Student: The target, a bacterial cupin type-2 domain-containing protein, has a loop asparagine that both chains of this antibody Fv reach.

Target: MADKTVSYAKEFSKPDERREFKGHGHLDVLSFENGREGVSIGKGVFEPGWKWTNDLKPLAGTESCEAEHTGYCLKGKMVIKMNDGKEFTIKEGEAFYISPGHDAWVVGNEPCELLDFSGFREYAKAKDKKEAA

Starting Fv: VH: EVQLQESGPSLVKPSQTLSLTCSVTGDSISGDIFSWIRKFPGNKLEYMGYIDYDGDTEYHPSLKSRISITRDTSKNQYYLQLNSVTTEDTATYYCASTVKRVWGAGTTVTVSS VL: DIVLTQSPATLSVTPGDSVSLSCRASQSVDGNLHWYQQKSHESPRLLIKYATTSMSGIPSRFSGSGSGTDFTLSINSVETEDFGMYFCQQVKNDLYTFGGGTKLEIK

A model of the two together, with the target as the first chain:
Amino acid sequence: MADKTVSYAKEFSKPDERREFKGHGHLDVLSFENGREGVSIGKGVFEPGWKWTNDLKPLAGTESCEAEHTGYCLKGKMVIKMNDGKEFTIKEGEAFYISPGHDAWVVGNEPCELLDFSGFREYAKAKDKKEAA
Amino acid sequence: EVQLQESGPSLVKPSQTLSLTCSVTGDSISGDIFSWIRKFPGNKLEYMGYIDYDGDTEYHPSLKSRISITRDTSKNQYYLQLNSVTTEDTATYYCASTVKRVWGAGTTVTVSS
Amino acid sequence: DIVLTQSPATLSVTPGDSVSLSCRASQSVDGNLHWYQQKSHESPRLLIKYATTSMSGIPSRFSGSGSGTDFTLSINSVETEDFGMYFCQQVKNDLYTFGGGTKLEIK
């Protein structure tokens, strides 16, 4: 008989991993590994002046962000610009879905804080060529 | 290296419009957020407002009726216009970049008859 | 408006002394507070962002602490190049405000 602990909580003040952006914020990741399938929740802190093209493109190695995001905006505002030119703004209190192929930037002087229910597993990691395949 | 330089008149008469230019060298200004800040005699600093990536602006409430911040990305320049100045607008004016985290050297403007 | 009160207005010290500069906000700014240094005839320089994070290239003798309403900039073993003005700035809202400054001068 397997002995398991299946219910517990964690806090972002003690993240399992922190990834720094190039200059305008960071990503905290909480991982939950007790169970059949690992689950992660990410919290991105995007400072004023943050823009994917400036702060993450050098790490990603792609022309645009190819990550898929489902999440919730805790604070601030962020513009999402899709590769086809469509723009929309995510703001405090909104849940969102963002398909691959976009740029993004913080609006104004307020920091933007986002939860991402995929946990930002590959986000802000040094890019290599395995994702291009 | 990125450098910001303010330019414009050093003396403006009351009721006139103060116009300043922030010239940026060493890198392109596309994709930056720029602010105007002023330092009054006596060392009080006031954040006047900013212009963001999309050209949208926010201004200090006390200035909103008479301030305008604009840009010309083809010239790598940002602009401040402050209408109907009084002697209370005498200050050193700075522009600042959010992305590059630098301020200009500042330009002193005196409002006097 | 969020008012920032810096104290003392002037600190006169000898190189090698350690000092603390205070910034108090009229309401909580959480961790949204920056510290700047401005030397004579120079542009302001960002030292510490978000209360505790030192900017790249800032000497380790500078550190920031605090949250909410009470913030401190500490300088361990002041050097002659450190003399000048120090300002705090709240960055919680779109429209920032600054403290009145602390002048660090040689005794």
């Amino acid at each position: 008989m397997a002995d398991k602990t299946v219910s517990y909580a964690k806090e972002f003040s003690k993240p399992d991993e922190r990834r720094e952006f190039k200059g305008h914020g960071h990503l905290d990741v909480l991982s939950f590994e007790n169970g059949r399938e690992g689950v992660s929740i990410g919290k991105g802190v995007f400072e004023p002046g943050w823009k994917w093209t400036n702060d993450l493109k050098p790490l990603a190695g792609t022309e645009s962000c190819e990550a898929e995001h489902t999440g919730y905006c805790l604070k601030g505002k962020m513009v999402i610009k899709m590769n086809d030119g469509k723009e929309f703004t995510i703001k405090e209190g909104e849940a969102f879905y963002i398909s691959p192929g976009h740029d993004a930037w913080v609006v104004g002087n307020e920091p933007c804080e986002l939860l991402d229910f995929s946990g930002f597993r590959e986000y802000a990691k040094a890019k290599d060529k395995k994702e291009a395949a | 290296e990125v450098q910001l330089q303010e330019s414009g008149p050093s003396l403006v008469k009351p009721s006139q419009t103060l116009s300043l230019t922030c010239s940026v060298t060493g890198d392109s200004i596309s994709g930056d957020i720029f602010s105007w800040i002023r330092k009054f005699p006596g060392n009080k600093l006031e954040y006047m407002g900013y212009i963001d990536y999309d050209g949208d602006t926010e201004y200090h409430p006390s200035l909103k009726s008479r301030i305008s911040i604009t840009r010309d990305t083809s010239k790598n320049q940002y602009y401040l216009q402050l209408n109907s100045v009084t002697t209370e607008d005498t200050a050193t004016y700075y522009c600042a970049s959010t992305v590059k985290r630098v301020w200009g050297a500042g330009t002193t403007v005196t409002v006097s008859s | 408006d969020i008012v920032l009160t810096q104290s003392p207005a002037t600190l006169s010290v000898t190189p090698g002394d350690s000092v603390s500069l205070s910034c108090r906000a009229s309401q909580s700014v959480d961790g949204n507070l920056h510290w700047y240094q401005q030397k004579s005839h120079e542009s302001p320089r960002l030292l510490i962002k978000y209360a505790t994070t030192s900017m790249s290239g800032i000497p380790s003798r500078f550190s920031g602490s605090g949250s909410g309403t009470d913030f401190t900039l500490s300088i361990n073993s002041v050097e002659t190049e450190d003399f000048g003005m120090y300002f705090c700035q709240q960055v919680k809202n779109d429209l920032y405000t600054f403290g009145g400054g602390t002048k660090l001068e040689i005794k």

Numbering is sequential along each chain. What holds that asparagine?

Tutor: Target Asn109 meets heavy Tyr47 and Tyr50 and light Asp94 and Tyr96. All structures and binding changes here are computed, with no measurement to confirm them. Each step modifies the template, the best design so far.

Student: The first is heavy Y53H/light N93S. Heavy Tyr53 rests on target Gly49, Lys51 and Trp105 and hydrogen-bonds to Gly49's backbone; light Asn93 grazes target Asn109 and Glu110.

Tutor: Predicted binding is far weaker. No reliable pose emerges, so I can only infer that this interface depends on the tyrosine's contacts.

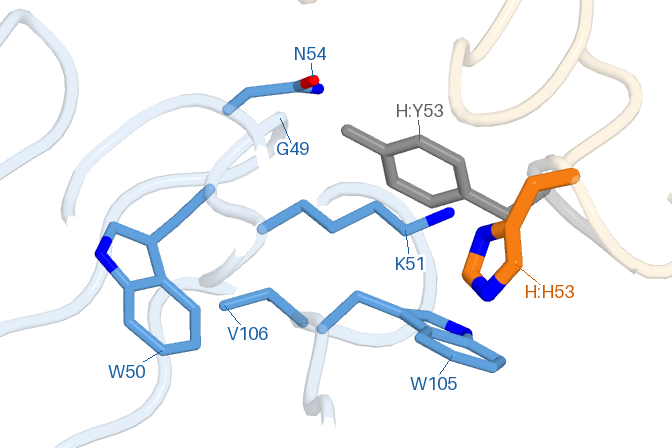
Heavy Y53H overlaid on the earlier pose, old side chain gray and new orange, with target residues including Gly49 and Trp105 in blue. Only one of the repeated predictions is pictured each time, with dashes for its possible hydrogen bonds; the discussion ignores those that don't recur across predictions.

Student: What about heavy D52T/V99D? Asp52 skims target Gly108, while Val99 lies against target Gly49 and bonds through its backbone to target His24.

Tutor: Much weaker binding is predicted, again without a trustworthy pose. Burying a charge in place of valine may be costly, though either replacement could be responsible.

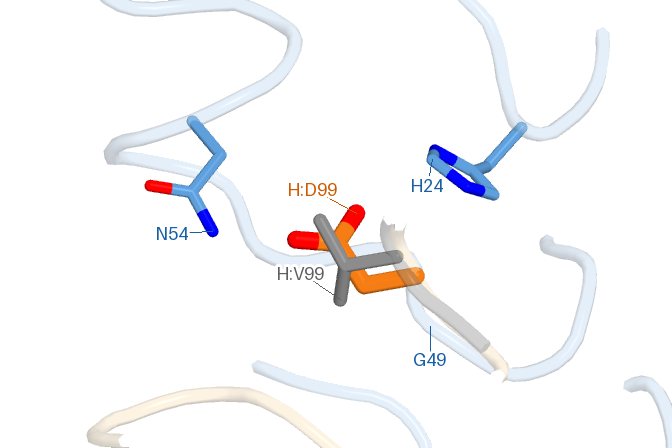
Heavy V99D overlaid on the earlier pose, near target His24 and Gly49.

Student: And light N32Y/S54L? Asn32 hardly reaches target Lys75 and Pro111, and Ser54 has no lasting contact.

Tutor: Predicted binding is stronger, so this becomes the template. Light Tyr32 spreads across target Val45, Lys75, Pro111 and Glu113, hydrogen-bonding to the glutamate, and light Lys92's backbone now bonds to Lys75. Light Leu54 stays out of contact, so the likelier cause is the ring filling a gap, with its hydroxyl suiting the polar edge.

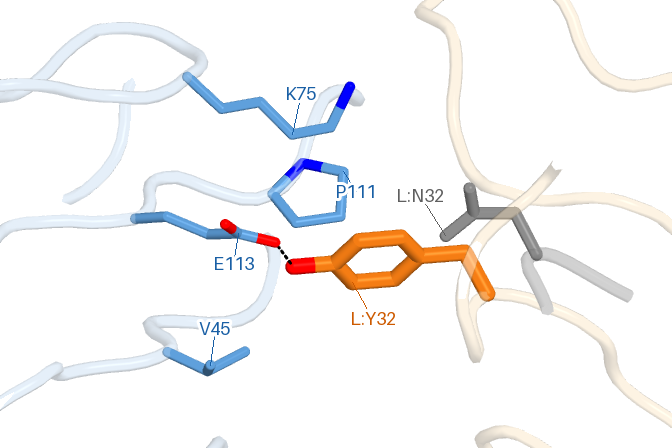
Light N32Y with target Val45, Lys75, Pro111 and Glu113.

Student: Next is heavy I33V/light Y32V. Heavy Ile33 touches target Gly108, and light Tyr32 covers the patch you just described.

Tutor: The prediction is far weaker binding, with no dependable pose. Valine is probably too short to span that patch, and it cannot replace the hydroxyl.

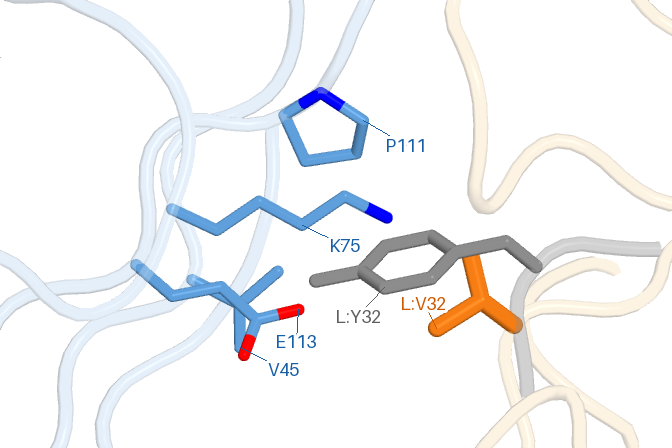
Light Y32V with target Val45, Lys75, Pro111 and Glu113.

Student: How does heavy Y50E/D52G fare? Tyr50 leans on target Gly108 and Asn109, while Asp52 just brushes Gly108.

Tutor: Predicted binding weakens sharply. Neither new residue holds a contact, the pose shifts, and heavy Tyr47 loses its hydrogen bond to target Asn109. The lost ring may have helped seat that loop.

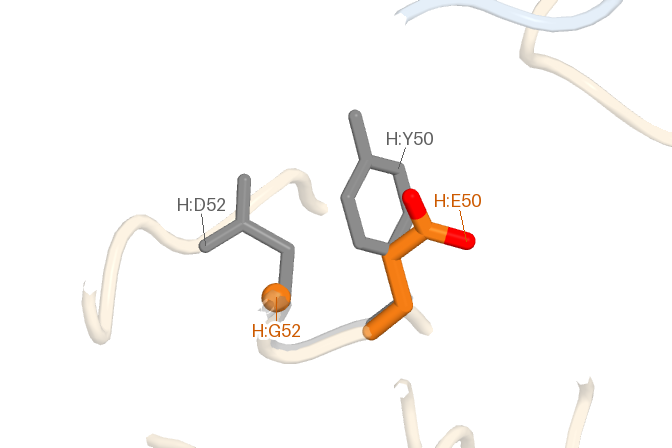
Heavy Y50E/D52G, with the old binder overlaid on the new pose and no target residue close enough to draw.

Student: Now heavy Y53H/light N93S returns on the present template. Heavy Tyr53 touches target Trp105 and bonds to Val106's backbone; light Asn93 grazes target Lys75 and Asn109.

Tutor: Predicted binding is about the same, and the template stays. Heavy His53 keeps the Trp105 contact without the hydrogen bond, and light Ser93 skims Asn109. Perhaps the added grip around light Tyr32 makes this pair tolerable: a replacement's effect depends on its background.

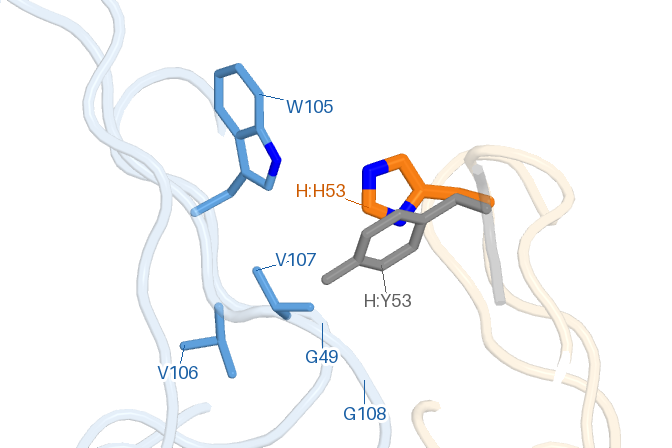
Heavy Y53H with target Trp105 and Val106.

Student: Then heavy I33V/Y53Q, where Ile33 meets target Gly108 and Tyr53 meets target Trp105 and Val106?

Tutor: This pair gives stronger predicted binding and joins the template. Heavy Val33 fits against target Gly108 and Asn109, and heavy Gln53 hydrogen-bonds to the backbone of target Val106 and Gly108, although light Asp94 loses its Asn109 bond. A flexible amide plausibly suits this exposed backbone better than a ring.

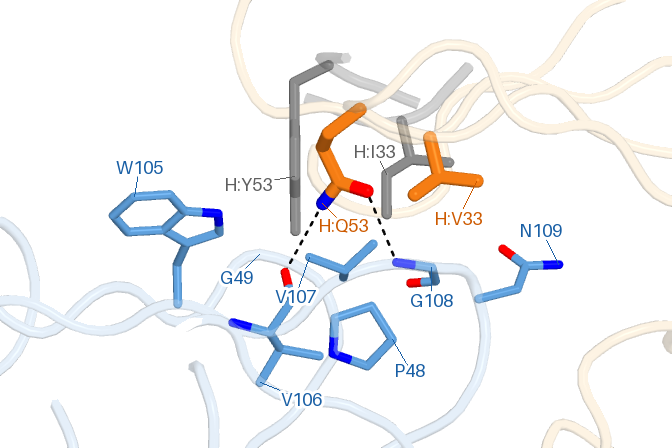
Heavy I33V/Y53Q with target Val106, Gly108 and Asn109.

Student: What of heavy D52Y/light Y50K? Heavy Asp52 brushes target Val107 and Gly108; light Tyr50 rests on target Glu47.

Tutor: Binding is predicted to be far weaker. Heavy Tyr52 reaches Gly108 and light Lys50 forms a salt bridge with Glu47, but heavy Arg101 loses its own bridge there. Heavy Gln53 and light Tyr32 also lose their bonds to target Val106 and Glu113, respectively. The new contacts seem to displace better ones.

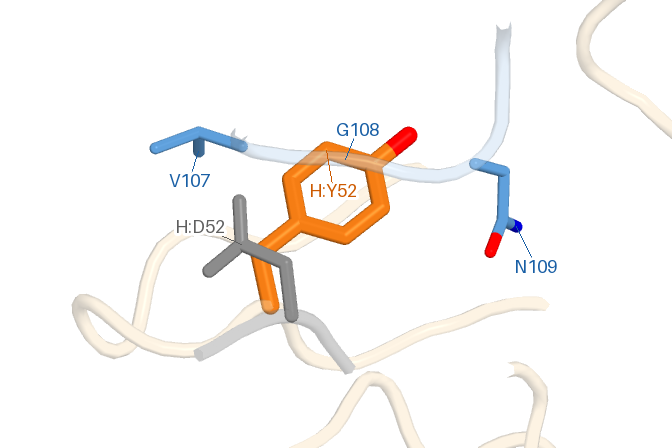
Heavy D52Y with target Val107, Gly108 and Asn109.

Student: And heavy Q53F/T98S? Gln53 has its two bonds to the target backbone, while Thr98 touches target Pro48 and hydrogen-bonds to Asn109.

Tutor: A large drop in predicted binding follows. Heavy Phe53 meets target Trp105, but its ring cannot make those bonds, and heavy Ser98 only grazes Asn109. Both the missing amide and threonine's missing methyl could matter.

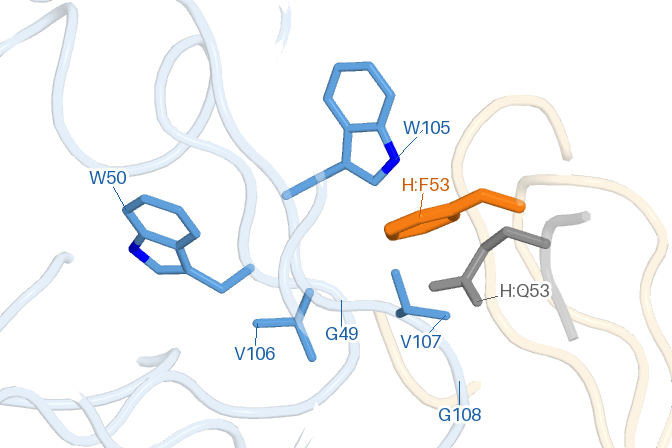
Heavy Q53F with target Trp105, Val106 and Gly108.

Student: Light Y32L/K92L changes the tyrosine over target Pro111 and Glu113, and the lysine whose backbone bonds to target Lys75. What happens?

Tutor: Predicted binding is weaker. Both leucines make only glancing contacts, and the hydrogen bonds to Glu113 and Lys75 disappear. Hydrophobicity alone appears insufficient on this partly charged surface.

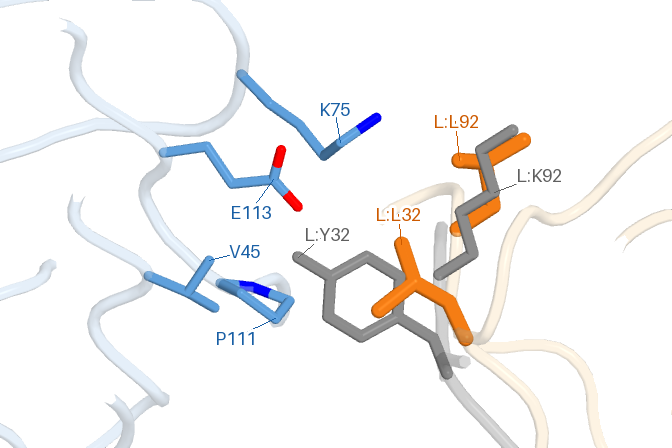
Light Y32L/K92L with target Lys75, Pro111 and Glu113.

Student: Next, heavy R101D/light D94T. Heavy Arg101 pairs with target Glu47. In this comparison light Asp94 touches target Glu110 and shows a backbone bond to Asn109.

Tutor: Computed binding comes out much weaker. Neither replacement keeps a stable contact, and light Tyr96 loses a bond to Asn109. Putting an acid where Glu47 had a positive partner probably contributes.

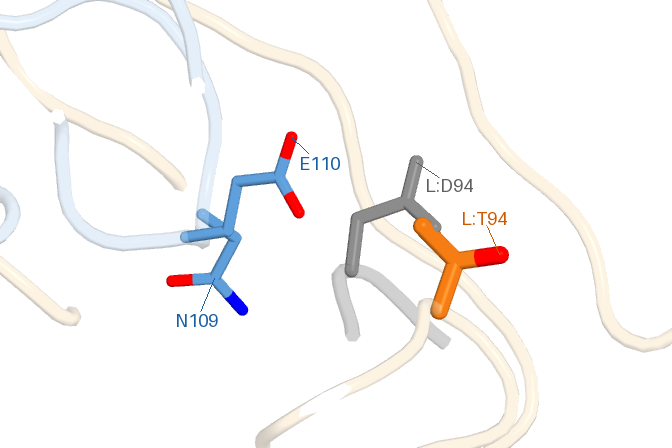
Light D94T with target Asn109 and Glu110.

Student: How about light Y50N/K92D, with Tyr50 lying on target Glu47 and Lys92's backbone bonded to target Lys75?

Tutor: Predicted binding is far weaker, even though light Asn50 hydrogen-bonds to Glu47 and light Asp92 adds a salt bridge to Lys75. Heavy Val33 leaves target Gly108, and light Asp94's Asn109 bond goes. Polar pairs must pay for shedding water, so they may not compensate for lost packing.

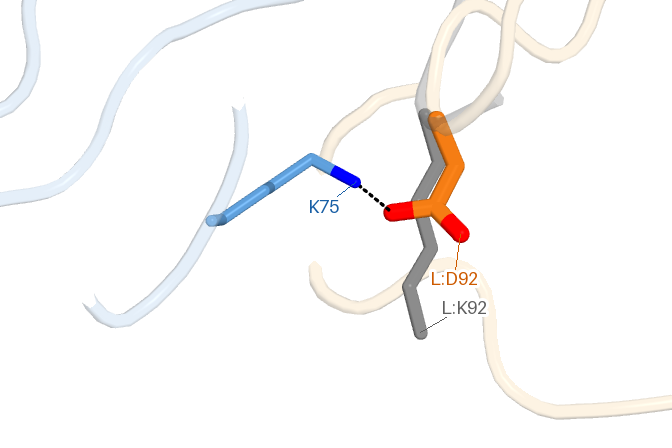
Light K92D with target Lys75.

Student: And heavy G31A/light K92Y? Heavy Gly31 has no persistent contact; light Lys92 has that backbone bond to target Lys75.

Tutor: Here predicted binding strengthens, and both replacements enter the template. Light Tyr92 keeps the bond and also lies against Lys75, probably along its hydrocarbon stem. Heavy Ala31 stays clear of the target, but heavy Asp52 and Val99 gain contacts with target Val107 and His24, respectively, so an indirect contribution is possible. Heavy Gln53 gives up its Val106 bond.

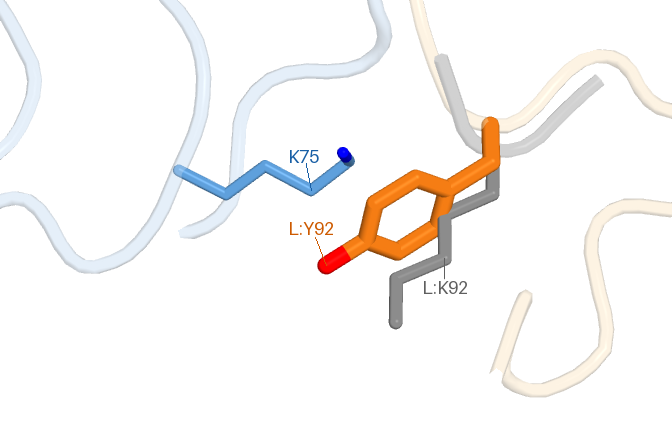
Light K92Y with target Lys75.

Student: What follows from heavy T98Y/light Y96T? Heavy Thr98 touches target Pro48 and bonds to Asn109; light Tyr96 presses on Asn109, bonding to both its backbone and side chain.

Tutor: Far weaker binding is expected. Heavy Tyr98 retains Pro48, but light Thr96 scarcely reaches Asn109, and neither bonds to it. Dismantling that network is the likely cost.

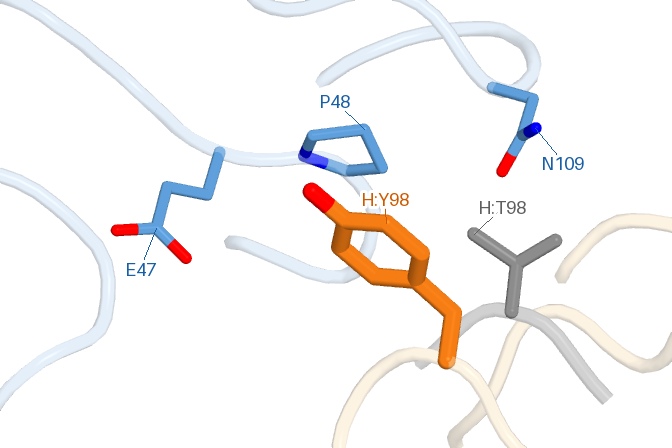
Heavy T98Y with target Glu47, Pro48 and Asn109.

Student: Then heavy V99L/light Y92D? Heavy Val99 nestles against target His24, Pro48 and Gly49, and light Tyr92 against target Lys75.

Tutor: Predicted binding falls steeply. Heavy Leu99 loses His24, light Asp92 trades packing for a salt bridge with Lys75, and light Asp94 and Tyr96 lose their Asn109 bonds. The larger leucine or the missing ring may unsettle the fit.

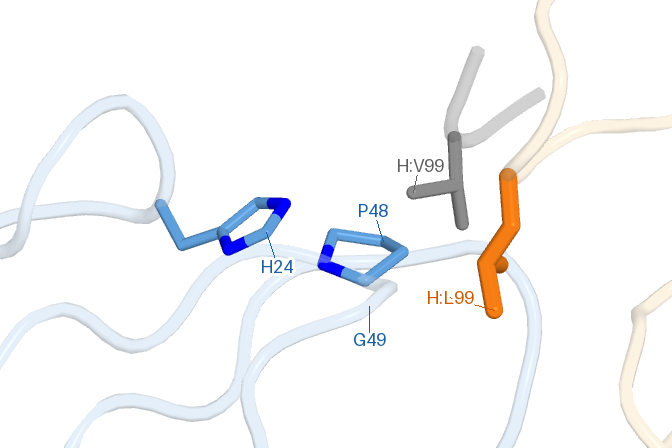
Heavy V99L with target His24, Pro48 and Gly49.

Student: Heavy V99H/light D94M replaces that same valine, plus the aspartate whose backbone bonds to target Asn109. The result?

Tutor: Weaker predicted binding. Heavy His99 bonds to target Gly49's backbone but leaves His24 and Pro48, while light Met94 merely brushes target Glu110. Light Tyr96 also loses an Asn109 bond, suggesting a looser hold on that loop.

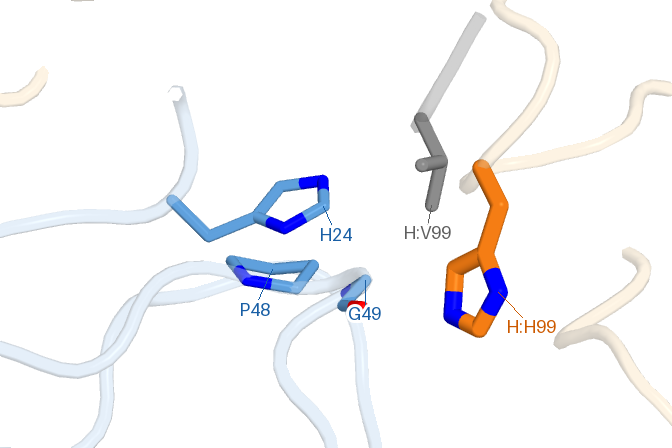
Heavy V99H with target His24, Pro48 and Gly49.

Student: And light Y32S/Y50H? Tyr32 covers target Lys75, Pro111 and Glu113, and Tyr50 sits on target Glu47.

Tutor: The modelled binding is weaker. Light His50 preserves the Glu47 contact, whereas light Ser32 only skims Pro111, which points to the loss of Tyr32 as the likelier cause.

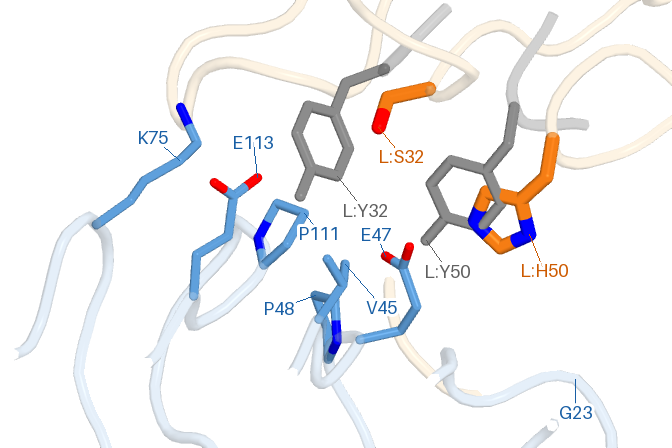
Light Y32S/Y50H with target Glu47, Lys75, Pro111 and Glu113.

Student: Which design is best overall?

Tutor: The template carrying heavy G31A/I33V/Y53Q and light N32Y/S54L/K92Y. Its predicted binding is far stronger than the starting Fv's, and its interface is confidently modelled.

Final Fv: VH: EVQLQESGPSLVKPSQTLSLTCSVTGDSISADVFSWIRKFPGNKLEYMGYIDQDGDTEYHPSLKSRISITRDTSKNQYYLQLNSVTTEDTATYYCASTVKRVWGAGTTVTVSS VL: DIVLTQSPATLSVTPGDSVSLSCRASQSVDGYLHWYQQKSHESPRLLIKYATTLMSGIPSRFSGSGSGTDFTLSINSVETEDFGMYFCQQVYNDLYTFGGGTKLEIK

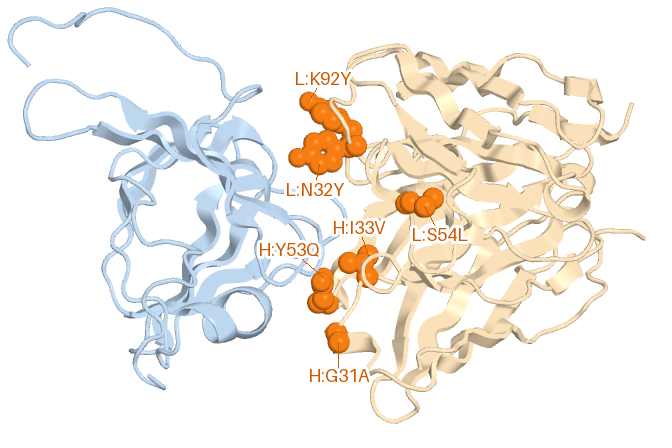
The final complex, target pale blue and binder pale orange, with side chains changed from the start as orange spheres.

Student: So what does this target want from a binder?

Tutor: The predictions favor tyrosines at light 32, over target Lys75, Pro111 and Glu113, at light 92, against Lys75, and at light 50, against Glu47. They favor hydrogen bonds to target Asn109 from heavy Tyr47, heavy Thr98, light Tyr96 and the backbone of light Asp94. Compact valines suit heavy 33 and 99, and glutamine at heavy 53 suits the target backbone around Gly108.

They disfavor smaller side chains at light 32, acids at heavy 50, 99 or 101, and exchanging aromatic packing for salt bridges, especially when bonds to Asn109 are lost. Since the replacements come in pairs, each single-position preference remains an inference.